Q: The target is Carrier domain-containing protein, with this sequence: MKKGEILAELKKAIYEVQDLSGEKYFEINEHTIPIGNLPGFDSFRVLETLFIVSTALGLEIEDDINLFISPDENRALQLHEISDRIYKQIK

The starting nanobody, numbered sequentially along its chain, is: QVQLVESGGGSVQAGGSLRLSCAASGSISSNYVMGWFRQAPGKEREGVAALLAGTGRTYYADSVKGRFTVSLDNAKNTVYLQMNSLKPEDTALYYCAAKGYSRGGAYTISSYNYWGQGTQVTVSA

The two are predicted to dock like this:
């Protein structure tokens, strides 16, 4: 499993989640911060996103909000950071 | 707590169709994932299809895409699996299952909390 594969699937999953909102599409890149910067992206959207990525990659990703927020730094994470945390969880 | 009961299994000739039903004893929450799995003799149980109750989004294993359709009737608390163009390799015990949004994806068997007892589908050449 390459780290780049996780990031790619994460982007796809977030686009799918945006489709469900009926809202204007926002561009998703490696610096995107889903919690706080994408309208309507709450804890339920986190769970949906992780489910989609898990299904696509055949993984068992923890349904943990702390993949999207750093409690130690009290900040929401960028996609590349989220991807790194997922990679560490599954290695 | 949800109890699941499958029905609609049976024997058909290749090319035939069957519709499986999975009746739930309680309300299917919008947070539930409803899955269909199957296990052929001597094989591991495998994911076939899944439906996200809250959004209606569906997922299919490559081996059944275009032939099987999963759906939900909220009024009846029943999930269906419409199986068309059946092949002998579709012969299996078919299980309905449910989970919340927990770790794993649509086909992660260990993540499903509720299981039916299964209904047999036999497809003859």
């Amino acid at each position: 499993m390459k780290k780049g594969e996780i990031l790619a699937e994460l982007k796809k999953a977030i686009y799918e989640v945006q489709d469900l909102s009926g809202e204007k599409y926002f561009e998703i890149n490696e610096h995107t911060i889903p919690i706080g910067n994408l309208p309507g992206f709450d804890s339920f959207r986190v769970l949906e996103t992780l489910f989609i990525v898990s299904t696509a990659l055949g993984l068992e990703i923890e349904d943990d909000i702390n993949l999207f927020i750093s409690p130690d730094e009290n900040r929401a994470l960028q996609l590349h950071e989220i991807s790194d945390r997922i990679y560490k969880q599954i290695k | 707590q949800v109890q699941l009961v499958e029905s609609g299994g049976g024997s058909v000739q290749a090319g035939g169709s069957l519709r499986l039903s999975c009746a739930a004893s309680g309300s299917i929450s919008s947070n539930y994932v409803m899955g269909w799995f199957r296990q052929a003799p001597g094989k591991e149980r495998e994911g076939v299809a899944a439906l996200l109750a809250g959004t209606g989004r569906t997922y299919y294993a490559d081996s059944v895409k275009g032939r099987f359709t999963v759906s939900l009737d909220n009024a009846k608390n029943t999930v269906y699996l419409q199986m068309n163009s059946l092949k002998p390799e579709d012969t299996a015990l078919y299980y309905c299952a449910a989970k919340g949004y927990s770790r794993g994806g649509a086909y992660t068997i260990s993540s499903y909390n509720y299981w039916g007892q299964g209904t047999q589908v036999t497809v003859s050449a």

A: All structures and binding effects here are computed predictions, not measurements.

Q: Binder Leu52 rests on target Phe51, and binder Gly105 grazes the same area. Is the Leu52→Phe, Gly105→Asp variant a weaker or stronger partner?

A: Much weaker, by prediction, with no reliable pose. Either larger side chain could crowd Phe51. The starting design remains the current lead.

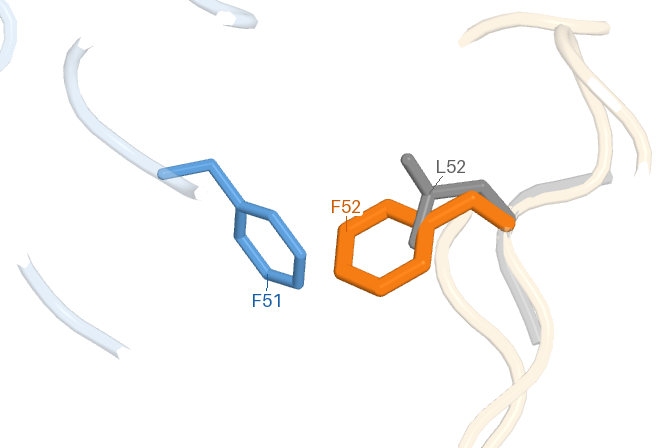
Leu52→Phe overlaid on the earlier pose near target Phe51, with the old side chain gray, the new one orange and target residues blue. The close-ups each come from a single predicted structure, whose polar contacts are dashed; some don't hold up in repeat predictions, and the text doesn't count them.

Q: Binder Tyr59 and Ala106 both touch target Phe51 and Thr55, and Ala106's backbone hydrogen-bonds to that threonine. With Tyr59→Val and Ala106→Trp, does it still hold on as well?

A: No, predicted binding is far poorer, and no convincing pose emerges. Valine may fall short of the target, while tryptophan may not fit where alanine did.

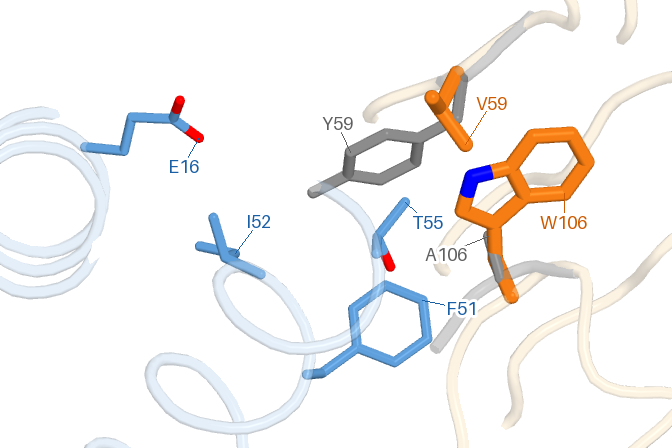
Ala106→Trp and Tyr59→Val overlaid on the earlier pose near target Phe51 and Thr55.

Q: Say we make Leu52→Asn, Gly104→Glu and Ser110→Gly. The leucine meets target Phe51, and the other two brush target Glu60. Gain, loss or no change?

A: A large predicted loss, with placement uncertain. Asparagine is a polar partner for an aromatic ring, and the new glutamate may repel Glu60.

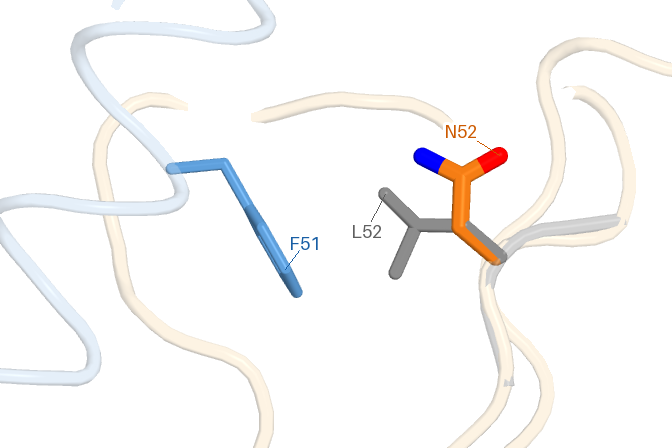
Leu52→Asn overlaid on the earlier pose near target Phe51.

Q: Binder Asn31 grazes target Phe44, binder Thr55 touches target Leu20, and binder Tyr101 covers target Phe44, Leu47 and Phe51. Are Asn31→Ile, Thr55→Val and Tyr101→Phe bad news?

A: No, good news: predicted binding rises sharply, and this becomes the current lead. Val55 keeps Leu20 and adds packing and a backbone hydrogen bond to target Glu48. Phe101 trades Phe51 for target Glu48 and Asp63, while Ile31 makes no lasting contact. Binder Tyr32 and Leu52 gain target Phe44 and Ile52, respectively. Shedding hydroxyls may suit this greasy surface, though no swap can be credited alone.

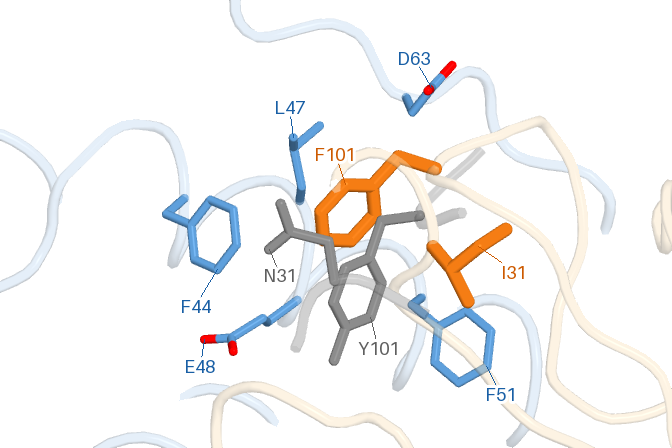
Tyr101→Phe and Asn31→Ile with target Phe44, Leu47, Glu48, Phe51 and Asp63.

Q: Next come Val55→Gly, Phe101→Leu and Gly104→Ile. Val55 and Phe101 make those new contacts, and Gly104 skims target Phe51, Ser54 and residues 59–61. Weaker or stronger?

A: Weaker, the prediction says. Leu101 still packs well and Ile104 only grazes the target, but Gly55 lets go and binder Leu52 loses target Glu48 and Ile52. Removing valine's side chain plausibly contributes.

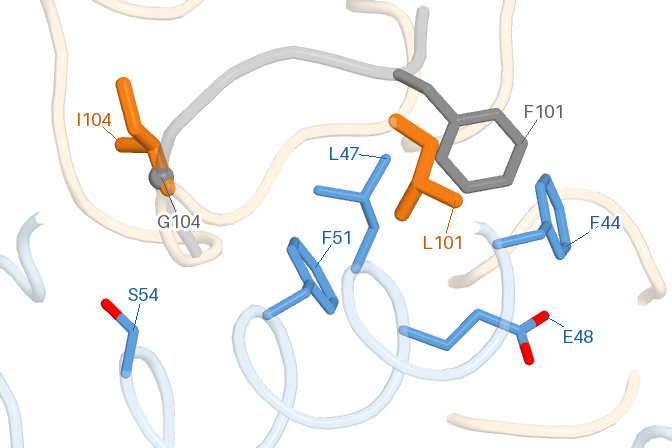
Phe101→Leu and Gly104→Ile near target Phe44, Leu47 and Phe51, with the old binder overlaid on the new pose.

Q: Binder Val33 touches target Phe51, while Tyr59 and Ala106 meet target Phe51 and Thr55. Does the grip survive Val33→Met, Tyr59→Phe and Ala106→Arg?

A: No, it is predicted to be far weaker. Met33 and Phe59 keep their partners, with Phe59 adding target Ile52, but Arg106 loses its hold. The pose shifts, breaking binder Arg103's salt bridge to target Glu62. Position 106 may have little room.

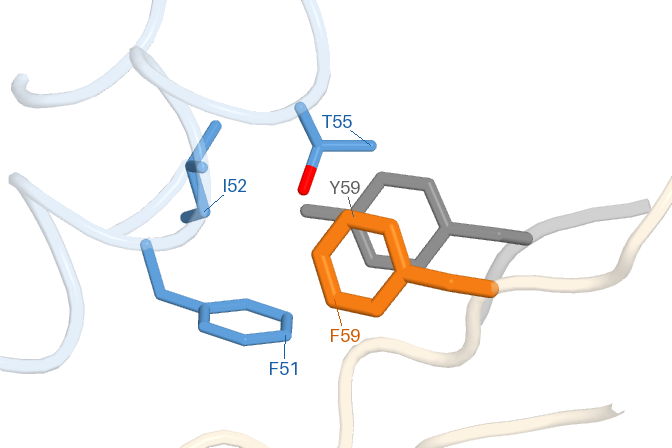
Tyr59→Phe with target Phe51, Ile52 and Thr55.

Q: Suppose we try Leu52→Tyr and Val55→Ile. The leucine lies against target Glu48, Phe51 and Ile52, the valine against target Leu20 and Glu48. Gain or loss?

A: A large modelled loss. Tyr52 hydrogen-bonds to Glu48 but leaves Ile52. Ile55 picks up Ile52 but loses Glu48, including the backbone bond. Extra bulk seems to disturb a close fit.

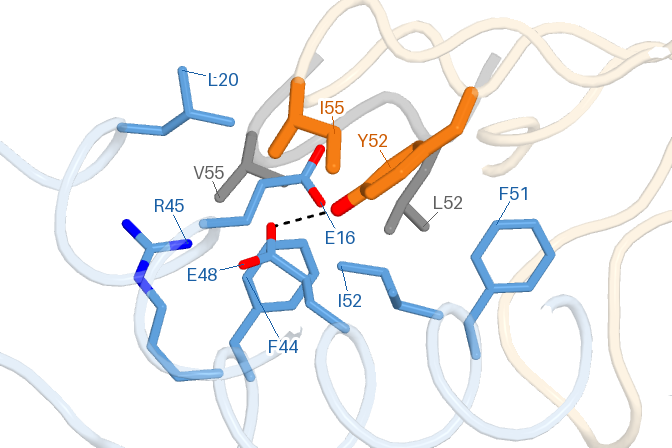
Val55→Ile and Leu52→Tyr with target Leu20, Glu48, Phe51 and Ile52.

Q: Binder Tyr59 and Lys99 touch target Phe51, and Phe101 sits by target Phe44 and Leu47. Do Tyr59→His, Lys99→Ile and Phe101→Trp spell trouble?

A: Yes, predicted binding suffers badly. Without a trustworthy pose the cause is unclear, though all three reshape the surface facing the target's hydrophobic patch.

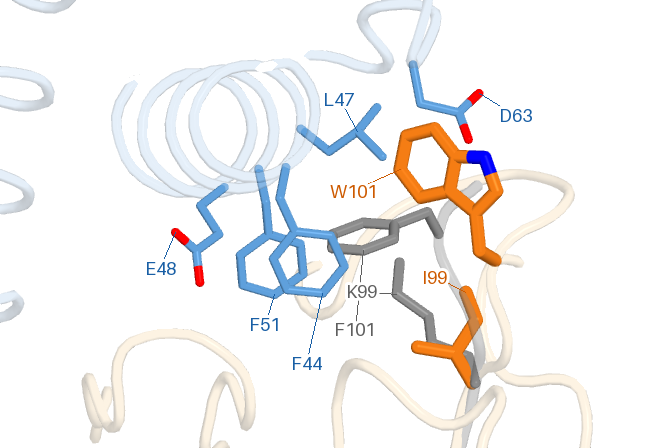
Phe101→Trp and Lys99→Ile overlaid on the earlier pose near target Phe44, Leu47 and Phe51.

Q: What about Lys99→Gly with Tyr107→Phe? The lysine leans on target Phe51, and the tyrosine has no stable contact. A weaker or stronger partner?

A: Stronger, by prediction, so this becomes the current lead. Neither new residue holds the target. Instead, binder Tyr32 gains target Leu47 and Phe51, and binder Gly54's backbone bonds to target Glu48, while Phe101 leaves target Phe44 and Leu47. Removing the lysine may make room for Tyr32, but the swaps aren't tested separately.

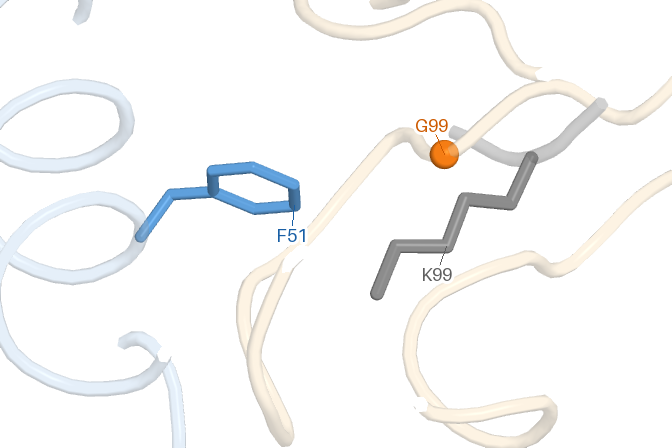
Lys99→Gly with target Phe51.

Q: Binder Gly54 now has that backbone bond, and Tyr112 lightly touches target Phe51. With Gly54→Ile and Tyr112→Met, does it hold as well?

A: No, far less well in the prediction, and no dependable pose appears. A branched side chain may obstruct the backbone's approach to Glu48.

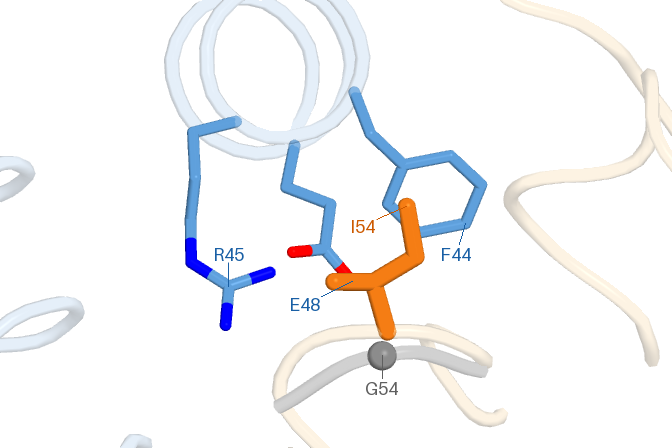
Gly54→Ile overlaid on the earlier pose near target Phe44, Arg45 and Glu48.

Q: Say we introduce Val55→Ser and Arg103→Lys. Val55 meets target Leu20, Arg45 and Glu48, and Arg103 pairs backbone to backbone with target Ile61. Gain or loss?

A: A large predicted loss. Lys103 forms a salt bridge with target Glu62 but lacks the backbone pairing, and Ser55 retains only Leu20. The pose shifts, and binder Tyr32 loses target Leu47, Glu48 and Phe51. The salt bridge apparently cannot make up for that.

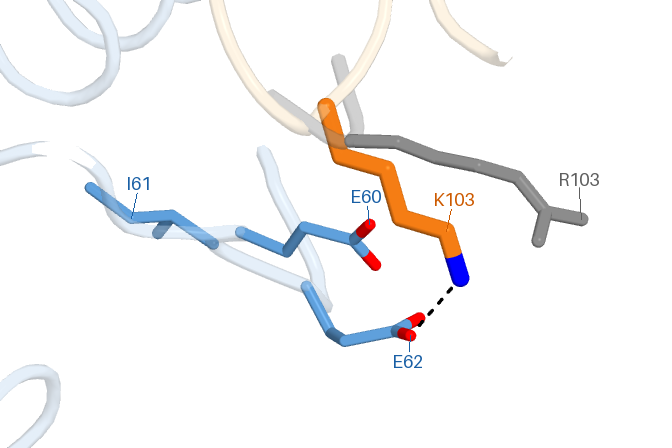
Arg103→Lys with target Glu60, Ile61 and Glu62.

Q: Binder Leu52 sits on target Glu48, Phe51 and Ile52, Arg57 forms a salt bridge with target Glu16, and Thr108 touches target Glu60. Are Leu52→Lys, Arg57→Lys and Thr108→Gly bad news?

A: Yes, predicted binding falls steeply, with no credible pose. Burying a charge against Phe51 and Ile52 is one plausible cost.

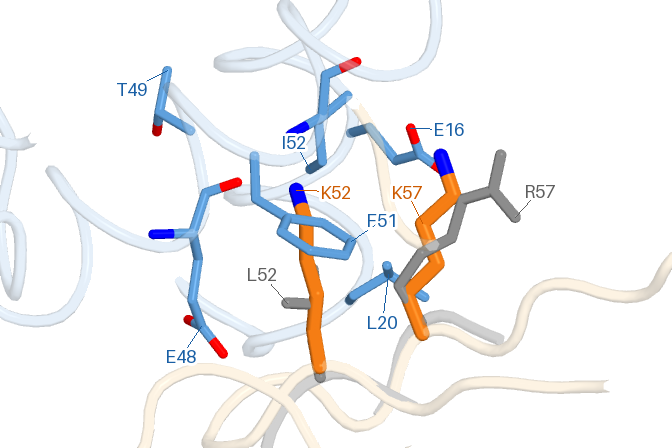
Leu52→Lys and Arg57→Lys overlaid on the earlier pose near target Glu16, Glu48, Phe51 and Ile52.

Q: Binder Val33 and Gly105 lie by target Phe51, and Arg103 bonds to target Ile61. Is the Val33→Tyr, Arg103→Met, Gly105→Met variant weaker or stronger?

A: Much weaker, as modelled, and its placement is unreliable. Added bulk may crowd Phe51, and the loop loses a positive charge beside an acidic stretch of the target.

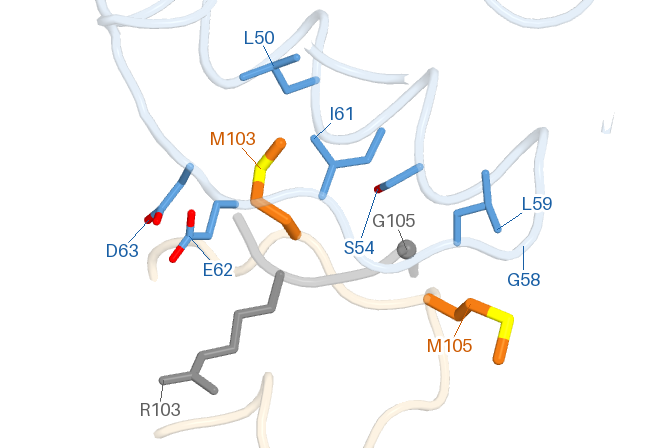
Arg103→Met and Gly105→Met near target Ser54, Ile61 and Glu62.

Q: Binder Tyr32 spans target Phe44, Leu47, Glu48 and Phe51, while Tyr112 grazes Phe51. Does it hold on as well after Tyr32→His and Tyr112→Phe?

A: No, the predicted hold is far weaker. His32 keeps only Phe44, Phe112 has no lasting contact, and the backbone bonds from binder Gly54 and Arg103 disappear. The smaller, more polar ring probably covers this patch poorly.

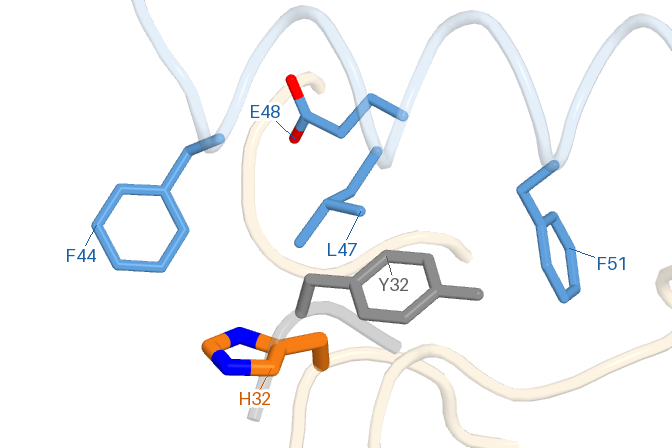
Tyr32→His with target Phe44, Leu47, Glu48 and Phe51.

Q: Suppose Tyr112→Phe, by target Phe51, comes instead with Gly54→Val, where the backbone bonds to target Glu48. Gain or loss?

A: A predicted loss. Val54 packs against target Phe44 and Phe112 against Phe51, but binder positions 54 and 55 both lose their backbone bonds to Glu48. Those bonds may be worth more than the added packing.

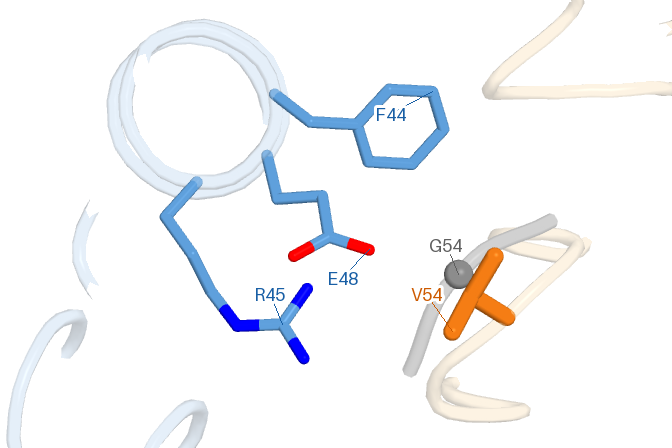
Gly54→Val with target Phe44, Arg45 and Glu48.

Q: Binder Tyr32 covers the target's Phe44 patch, Val55 touches target Leu20, Arg45 and Glu48, and Arg57 meets target Glu16 and Leu20. Do Tyr32→Leu, Val55→Lys and Arg57→Lys hurt?

A: Yes, severely, by prediction. Leu32 keeps tyrosine's partners and Lys57 keeps the salt bridge. Lys55, however, loses its packing and sits near the positive Arg45, and binder Gly54's bond to Glu48 goes. Charge repulsion is a likely contributor.

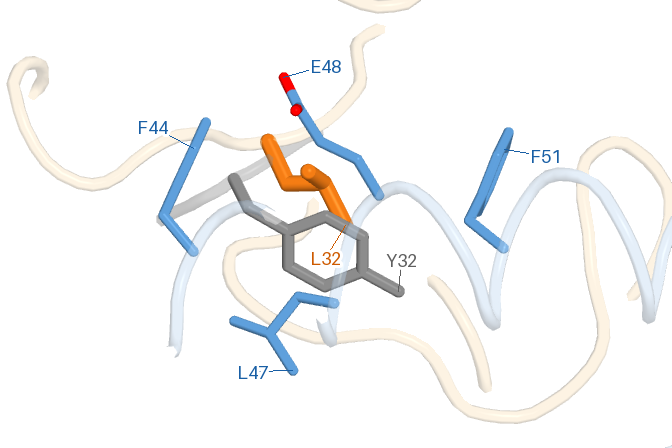
Tyr32→Leu with target Phe44, Leu47, Glu48 and Phe51.

Q: Binder Ala53 brushes target Glu48, and Tyr59 and Ala106 engage target Phe51 and Thr55. Is the Ala53→Met, Tyr59→Asp, Ala106→Gln variant weaker or stronger?

A: Far weaker, according to the prediction, with no settled pose. Aspartate replaces a packing ring with a charge, and both alanine sites may be too tight for longer side chains.

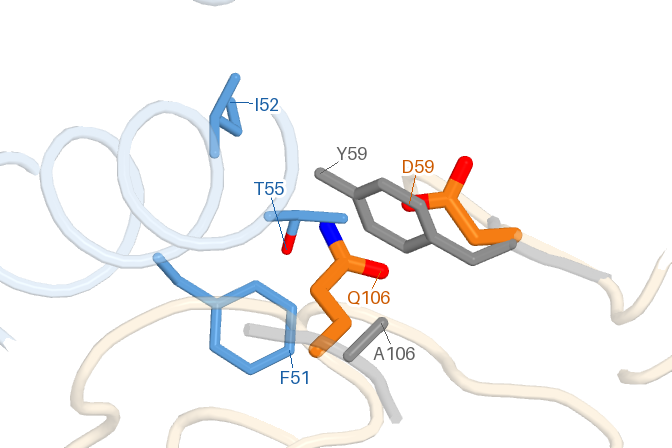
Ala106→Gln and Tyr59→Asp overlaid on the earlier pose near target Phe51, Ile52 and Thr55.

Q: Binder Val33 and Leu52 press on target Phe51, and Gly104 skims target residues 59–61. Does it hold as well with Val33→Ala, Leu52→Ser and Gly104→Arg?

A: No, predicted binding drops greatly. Arg104 gains a salt bridge to target Asp63 and Ala33 still reaches Phe51, but Ser52 loses target Glu48 and Ile52, and binder Gly54's bond disappears. Thinner central packing may outweigh the new charge pair.

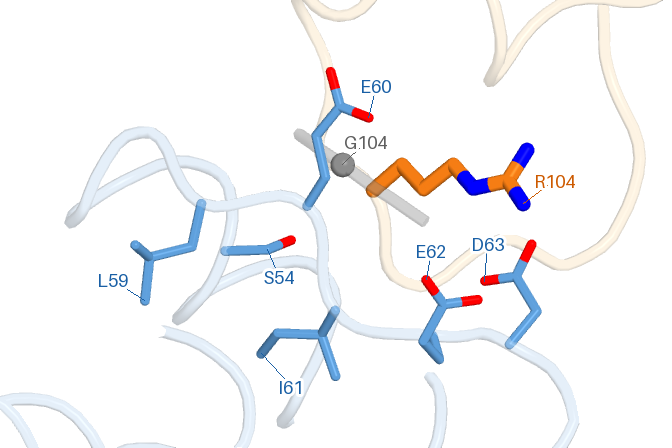
Gly104→Arg with target Glu60, Ile61, Glu62 and Asp63.

Q: Say we make Gly104→Phe and Ala106→Trp. Both old residues lie near target Phe51, and Ala106's backbone bonds to target Thr55. Gain or loss?

A: A large predicted loss, without a reliable pose. Big rings probably keep this loop from lying close to the target.

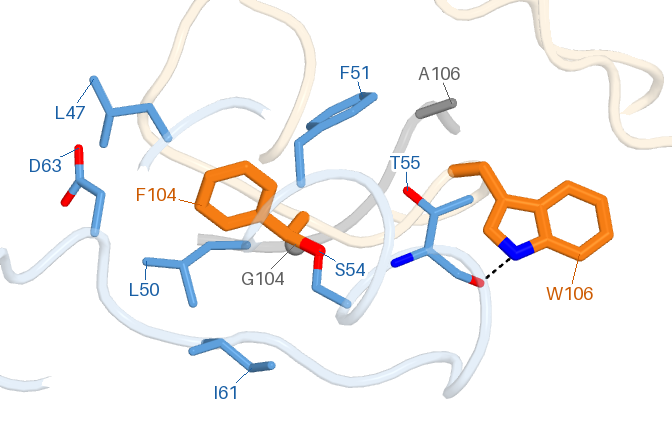
Gly104→Phe and Ala106→Trp overlaid on the earlier pose near target Phe51, Ser54 and Thr55.

Q: Which design comes out best overall?

A: The one carrying Asn31→Ile, Thr55→Val, Tyr101→Phe, Lys99→Gly and Tyr107→Phe. It is predicted to bind far better than the start, with moderate confidence in the modelled interface. Its sequence is: QVQLVESGGGSVQAGGSLRLSCAASGSISSIYVMGWFRQAPGKEREGVAALLAGVGRTYYADSVKGRFTVSLDNAKNTVYLQMNSLKPEDTALYYCAAGGFSRGGAFTISSYNYWGQGTQVTVSA

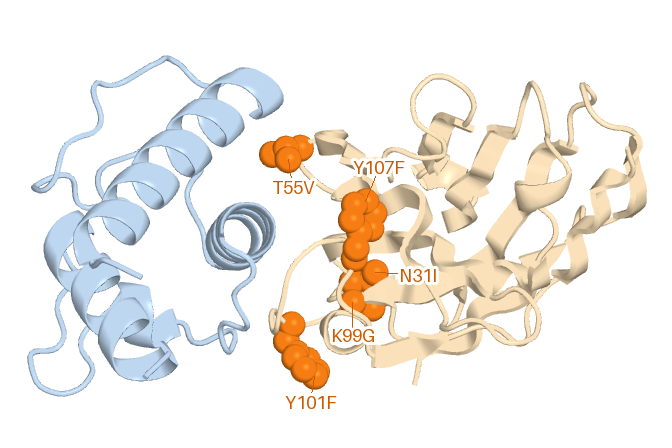
The final complex, with the target pale blue, the binder pale orange and side chains that differ from the start as orange spheres.

Q: So what does this target want from a binder?

A: The predictions favor close, largely hydrophobic packing around target Phe51. Binder Tyr32 spreads its ring from Phe44 to Phe51, joined by mid-sized Val33 and Leu52, aromatic Tyr59 and small Ala106, whose backbone bonds to target Thr55.

They also favor glycine at binder position 54 and valine at 55, both bonding through the backbone to target Glu48, with Arg57 pairing with target Glu16. In CDR3, binder Ser102 and Arg103 make backbone bonds to target Asp63 and Ile61, Phe101 rests on Asp63, and Thr108 on Glu60. The best design has glycine at 99, 104 and 105.

The predictions argue against bulk at binder positions 54 and 104–106, a positive charge at 55, replacing Leu52 or Tyr59, and trading central packing for a peripheral salt bridge. Since every variant combines swaps, these preferences for individual positions remain inferences.